Q: Which residue stands out at the site this binder covers?

A: A proline in a loop of the target, a bacterial glyoxalase. Its ring offers a small nonpolar surface right beside a charged glutamate. All structures and outcomes here are computed predictions of binding, and none comes from an assay.

Q: These are the two sequences.

Target: MSIIGMNHAVLYVRDARVHKDFYSRVLGFTTNIEDSNGQFVFMRAPNSSNHHDVAFFSVGGHASPSTAGRQSVGLYHIAWEVETLAELEETKKTLEREGCLVGASDHGVNKSLYAVDPDGIEFEVMWLTPEKFWGDSETSAVIEPLDLEGEIEKFGRDLKGGS

Starting minibinder: MSDEEIDEKARRASKKISDILGVSEEEVERVLKKMLKIRFSDDLRILAQSLLYRLVKLNPDAIGDYGYLSESEKEEIRRRIEEAIAAA

Computed backbone of the complex, before any changes:
């Protein structure tokens, strides 16, 4: 028996329809299943062959924010992957326009954008550097501000990431 | 902006941001300088947010217990950092 990968994430959120609109408009996800009363939504990433990559279950507008990472353990962020640096650049522009971009880091093995969803839950959008270019980054923690223009000059806009 | 102008702006801003966050002037200056030189964002709000995000992530004791602050308290800190960068 072997696990072949992570399949999907399911989040409790204040309002599943708010997250449907956000993921659709900002990240290009499509809806597979939506409860007629707004209790849940199942969504697929743009080019995914999965039935759903994420789902949202409503807990109501008065739900307390997550305390994960403050006084308790829990989920830090979910990471989504794009195929090219051009797509990462376009995502950065979209996240900036939406006002939800909170950071961007170069980890060597991947180039990452960090943002928050409508309930303040962090997510990442990243490009996986092809493995042949990892070098020392494969075994070392690297966290530098992302020079996206520089990475595009280095690798090109269309180089497919190594996932 | 020239590299000299960027260096001076980062130096001027780093003292105030260091006082706000409790992170060394040297580390603030290093990170802010790099972010300005790579043109991290044309939106000063995003620049300030991203500087804050990185500095508190790498310095978990920065500004005491940042993670325990309310969202409005975090936003006030981001705004003070934005103002420090703009004024420099």
């Amino acid at each position: 028996m072997s696990i072949i990968g992570m399949n999907h994430a399911v989040l409790y959120v204040r309002d599943a329809r708010v997250h449907k609109d956000f993921y659709s408009r900002v990240l290009g996800f499509t809806t597979n299943i939506e409860d007629s009363n707004g209790q849940f939504v199942f969504m697929r990433a743009p080019n995914s062959s999965n039935h759903h990559d994420v789902a949202f279950f409503s807990v109501g507008g008065h739900a307390s924010p997550s305390t994960a990472g403050r006084q308790s353990v829990g989920l830090y962020h979910i990471a989504w992957e794009v195929e090219t640096l051009a797509e990462l650049e376009e995502t950065k522009k979209t996240l900036e326009r939406e006002g939800c971009l909170v950071g961007a880091s170069d980890h060597g093995v991947n180039k990452s954008l960090y943002a928050v969803d409508p309930d303040g839950i962090e997510f990442e959008v990243m490009w996986l550097t092809p493995e042949k270019f990892w070098g020392d980054s494969e075994t070392s923690a690297v966290i530098e501000p992302l020079d996206l223009e520089g990475e595009i000059e280095k690798f090109g806009r269309d180089l497919k990431g190594g996932s | 902006m020239s590299d000299e102008e960027i260096d001076e702006k980062a130096r001027r801003a780093s003292k105030k941001i260091s006082d706000i966050l409790g992170v060394s002037e040297e580390e603030v200056e290093r990170v802010l300088k790099k972010m300005l030189k790579i043109r991290f964002s044309d939106d000063l709000r995003i620049l300030a947010q991203s500087l804050l995000y990185r500095l508190v992530k790498l310095n978990p004791d920065a500004i005491g217990d940042y993670g325990y602050l309310s969202e409005s308290e975090k936003e006030e800190i981001r705004r003070r950092i934005e103002e420090a960068i703009a004024a420099a």

How do they meet?

A: The proline is target P145. The binder's second helix lies against its loop, with K34, M35 and I38 touching the ring. The third helix runs across target V102, G103, Y114 and E122 and also reaches Y76. Each variant is compared with the parent sequence, meaning the best design up to that point.

Q: What does R45L do?

A: It scores level with the parent sequence, which stays unchanged. Binder R45, in the third helix, only grazes target G99, and leucine finds no lasting contact. Neither side chain appears to contribute much.

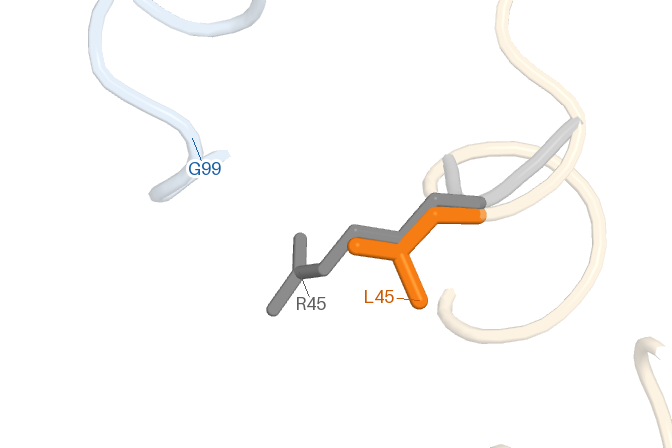
R45L near target G99, with the old side chain in gray, the new one in orange and target residues in blue. The close-ups each come from a single predicted structure, whose polar contacts are dashed; some don't hold up in repeat predictions, and the text doesn't count them.

Q: And R54K?

A: That variant scores below the parent sequence and is dropped. Binder R54, in the third helix, donates a hydrogen bond to the backbone of target I143 and rests against E144 and P145. With lysine, the complex has no reliable predicted arrangement. Keeping the positive charge is evidently not enough, perhaps because lysine cannot reproduce the reach and flat shape of arginine's tip.

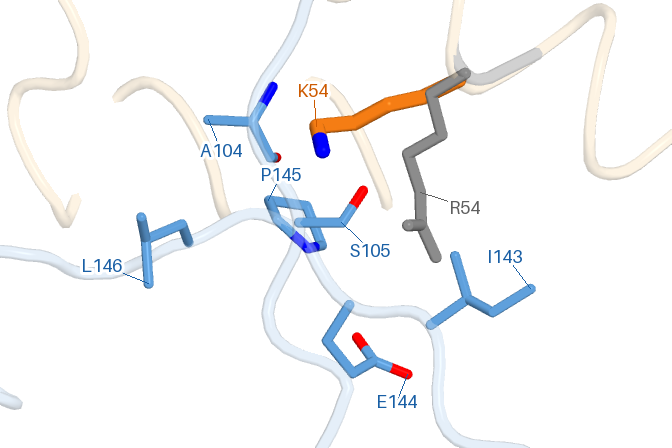
R54K, overlaid on the earlier design's pose, beside target I143, E144 and P145.

Q: How does S50L fare?

A: It falls far below the parent sequence. The small hydroxyl of binder S50, also in the third helix, hydrogen bonds to the backbone of target V102. Leucine cannot make that bond and is probably too bulky so close to the strand. The binder's placement becomes uncertain, and serine stays.

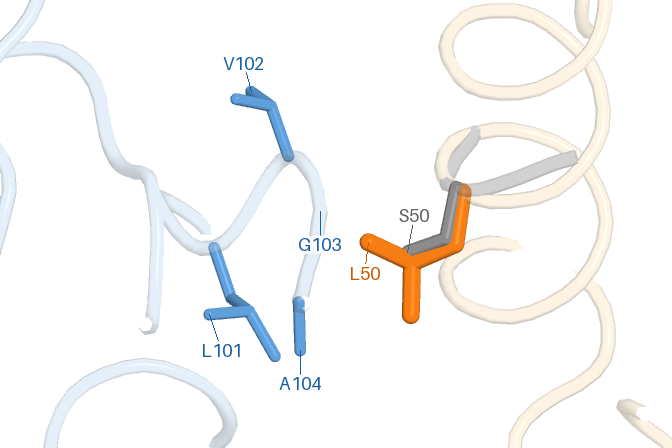
S50L, overlaid on the earlier design's pose, near target V102 and G103.

Q: What about Y68H?

A: The score hardly moves, so tyrosine remains. Binder Y68, in the fourth helix, leans on target Q71, and histidine does the same. Either ring seems adequate for this contact.

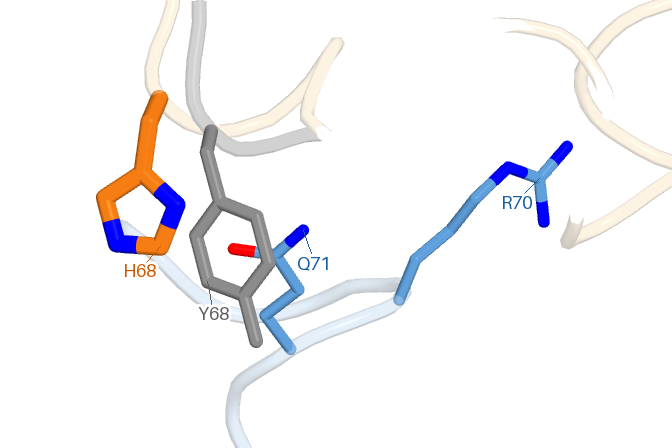
Y68H beside target R70 and Q71.

Q: What comes of K34V?

A: It scores below the parent sequence and is set aside. Binder K34, in the second helix, forms a salt bridge with target E144 while lying against P145. Valine is short, uncharged and less comfortable in a helix. Any of these could explain why no dependable binding mode emerges.

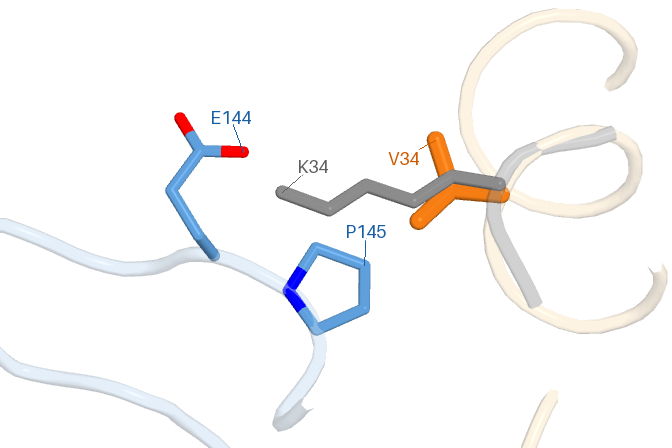
K34V next to target E144 and P145.

Q: And Q49W?

A: This one also comes in below the parent sequence. Binder Q49 sits against target V102 from the third helix. Tryptophan might in principle cover more of that valine, but the predicted docking becomes doubtful, possibly because the large ring fits poorly. Glutamine is kept.

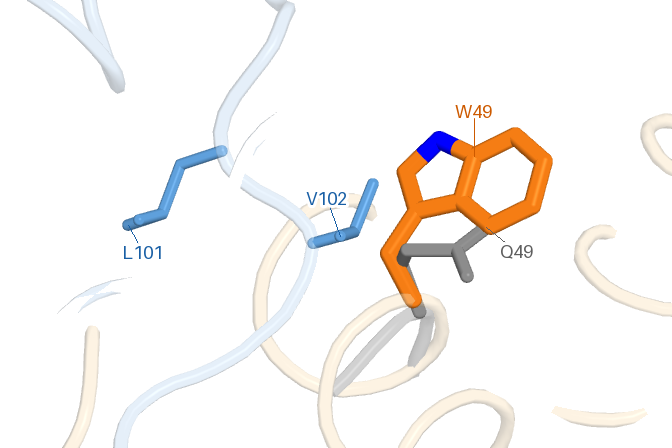
Q49W beside target L101 and V102.

Q: What happens with K57M?

A: The variant scores far below the parent sequence and is discarded. Binder K57, late in the third helix, both touches target Y76 and hydrogen bonds to it. Methionine has a similar length but no charge or donor group, and the complex has no well-defined pose. That suggests the polar tip matters.

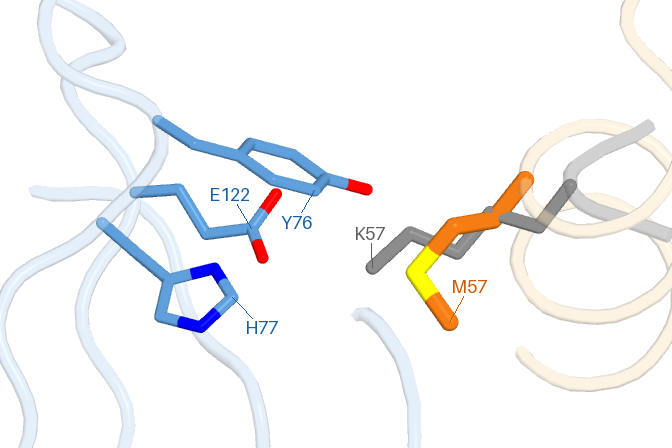
K57M near target Y76, H77 and E122.

Q: And K57F?

A: Phenylalanine likewise lands far below the parent sequence, so lysine stays. A ring could conceivably stack on target Y76, but it cannot replace lysine's hydrogen bond, and again no trustworthy pose is predicted. With the acidic target E122 nearby, losing the positive charge may also be costly.

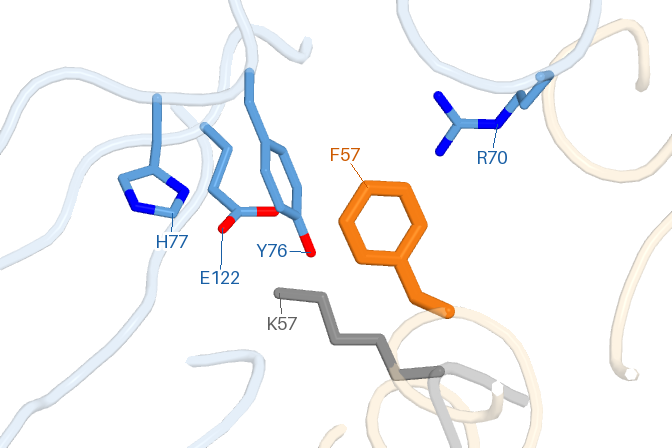
K57F among target R70, Y76, H77 and E122.

Q: How about K57R?

A: It scores above the parent sequence and takes its place. Arginine keeps both the packing against target Y76 and the hydrogen bond to it. The contacts are alike, so they do not explain the gain. Still, the three substitutions together suggest that this position wants a positive, hydrogen-bonding side chain.

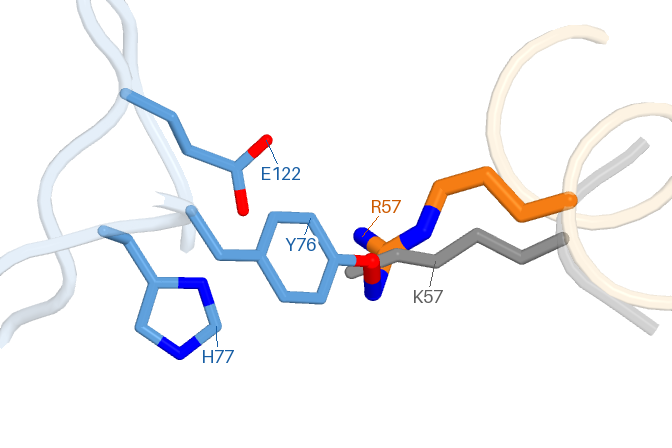
K57R near target Y76, H77 and E122.

Q: What does I38A do?

A: It scores below the parent sequence, which now carries R57, and is not retained. Binder I38, in the second helix, covers target P145 and D147. Alanine strips away most of that side chain, and the binder's position is no longer predicted with confidence. In this setting, the contact with the proline may be helping to anchor the helix.

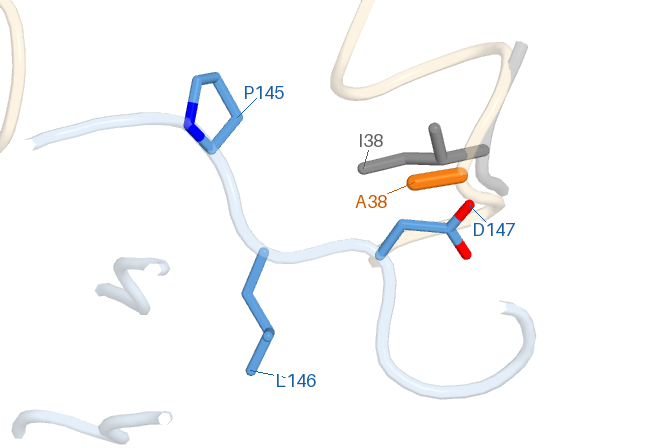
I38A beside target P145, L146 and D147.

Q: And R54L?

A: This variant scores far above the parent sequence and replaces it. Arginine at binder position 54 touches target I143, E144 and P145 and bonds to the I143 backbone, whereas leucine simply rests on P145. A compact nonpolar group plausibly suits the proline ring better than either long, charged side chain, even at the price of a hydrogen bond.

Other contacts shift too. Binder R57 moves its hydrogen bond from target Y76 to Y114, and binder F40 gains packing against target K92. Binder I38 leaves P145, and binder S41 loses its bond to target E96. The gain may partly reflect this resettling.

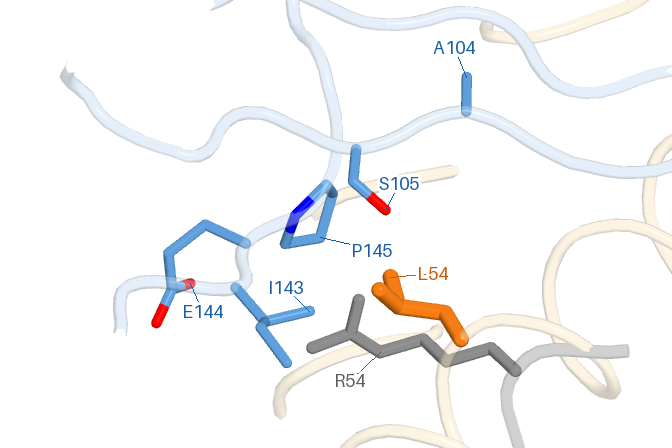
R54L beside target I143, E144 and P145.

Q: How does Q49W fare on this parent sequence?

A: Again it scores below, and glutamine stays. This time there is a clear pose, with tryptophan touching target V102 as glutamine does. Binder F40 picks up target L101 and binder S41 regains its bond to E96, but binder Y53 loses contact with V102. The large ring may be disturbing its neighbour, which would fit both results.

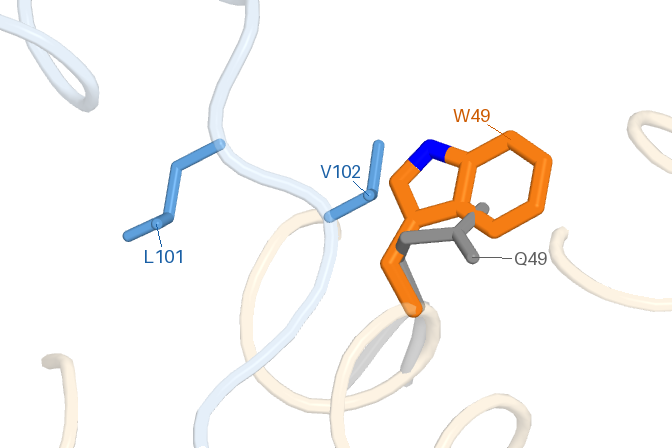
Q49W with target L101 and V102.

Q: What about S41R?

A: It drops far below the parent sequence and is rejected. Binder S41, in the loop between the second and third helices, now only brushes target E96. Arginine might be expected to pair with that glutamate, yet it makes no stable contact. Binder R39 gains a contact with target E149, but two backbone hydrogen bonds disappear: binder F40 to target K92, and binder P60 to target R70. The long side chain may unsettle the loop and shift the whole binder.

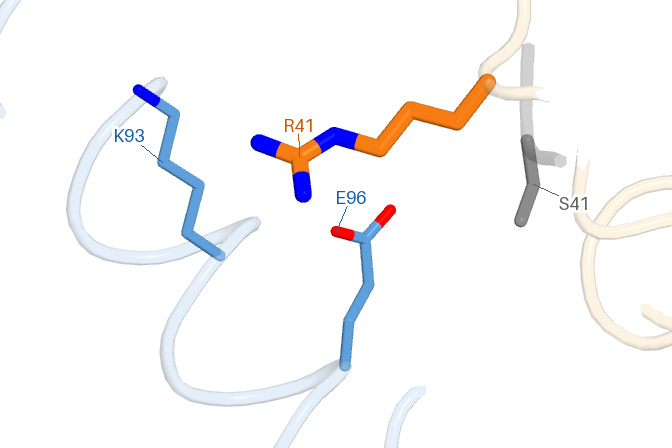
S41R near target K93 and E96.

Q: And I38A on this parent sequence?

A: Here it scores above the parent sequence and is carried forward. With L54 present, binder I38 touches only target D147, and alanine keeps that contact. Since R54L is the only difference between the two backgrounds, it accounts for the reversal. A likely reading is that isoleucine, once off P145, is needless nonpolar bulk beside an aspartate.

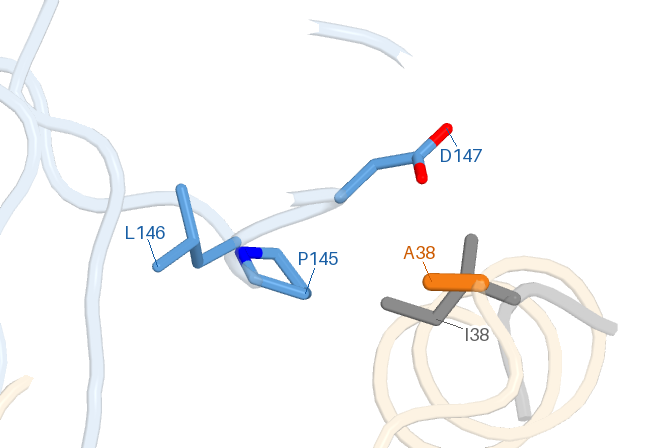
I38A with target P145, L146 and D147.

Q: What does V56L do?

A: It scores about even with the parent sequence and is not adopted. Binder V56, in the third helix, has no persistent target contact. With leucine, a backbone hydrogen bond to target R70 appears, but it brings no evident predicted benefit.

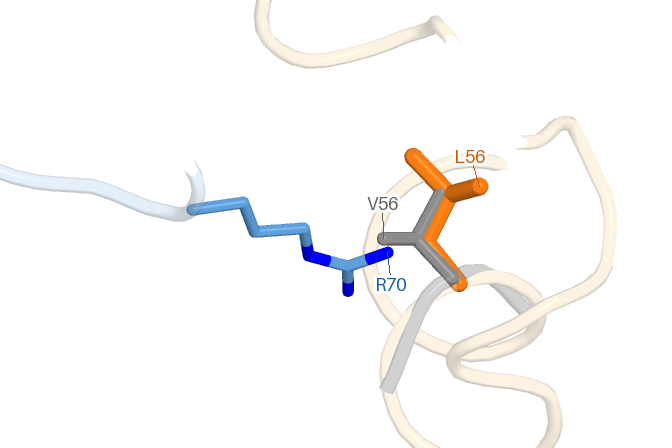
V56L near target R70.

Q: Which design is best overall?

A: The one combining K57R, R54L and I38A. It scores far above the starting design, and its interface is predicted with confidence.

Its sequence is: MSDEEIDEKARRASKKISDILGVSEEEVERVLKKMLKARFSDDLRILAQSLLYLLVRLNPDAIGDYGYLSESEKEEIRRRIEEAIAAA

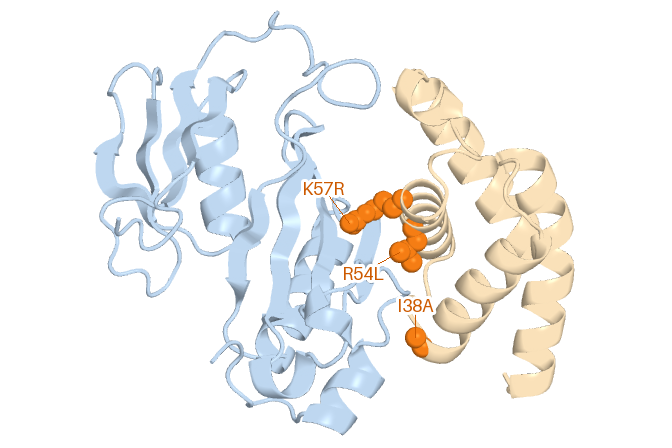
The final complex, with the target in pale blue, the binder in pale orange and the side chains that differ from the start as orange spheres.

Q: What does this target want from a binder?

A: The predictions favor nonpolar cover for target P145, from binder L54, M35 and the stem of K34, with binder L58 on neighbouring I143. They favor positive partners for the nearby acids: binder R30 and K34 for target E144, and binder R39 for target E149. On the strands, binder Y53 spans target V102, G103, Y114 and E122 and hydrogen bonds to E122, though no variant tests it. Binder position 57 does best with arginine, which ends up bonded to target Y114. Binder F40 holds target K92 and A104.

The predictions disfavor nonpolar residues at binder position 57, valine at 34, lysine at 54, and added bulk such as arginine at 41, tryptophan at 49 or leucine at 50. The substitutions tried at 45, 56 and 68 make little difference. Alanine at 38 is favored only with leucine at 54, so those two positions are best chosen together.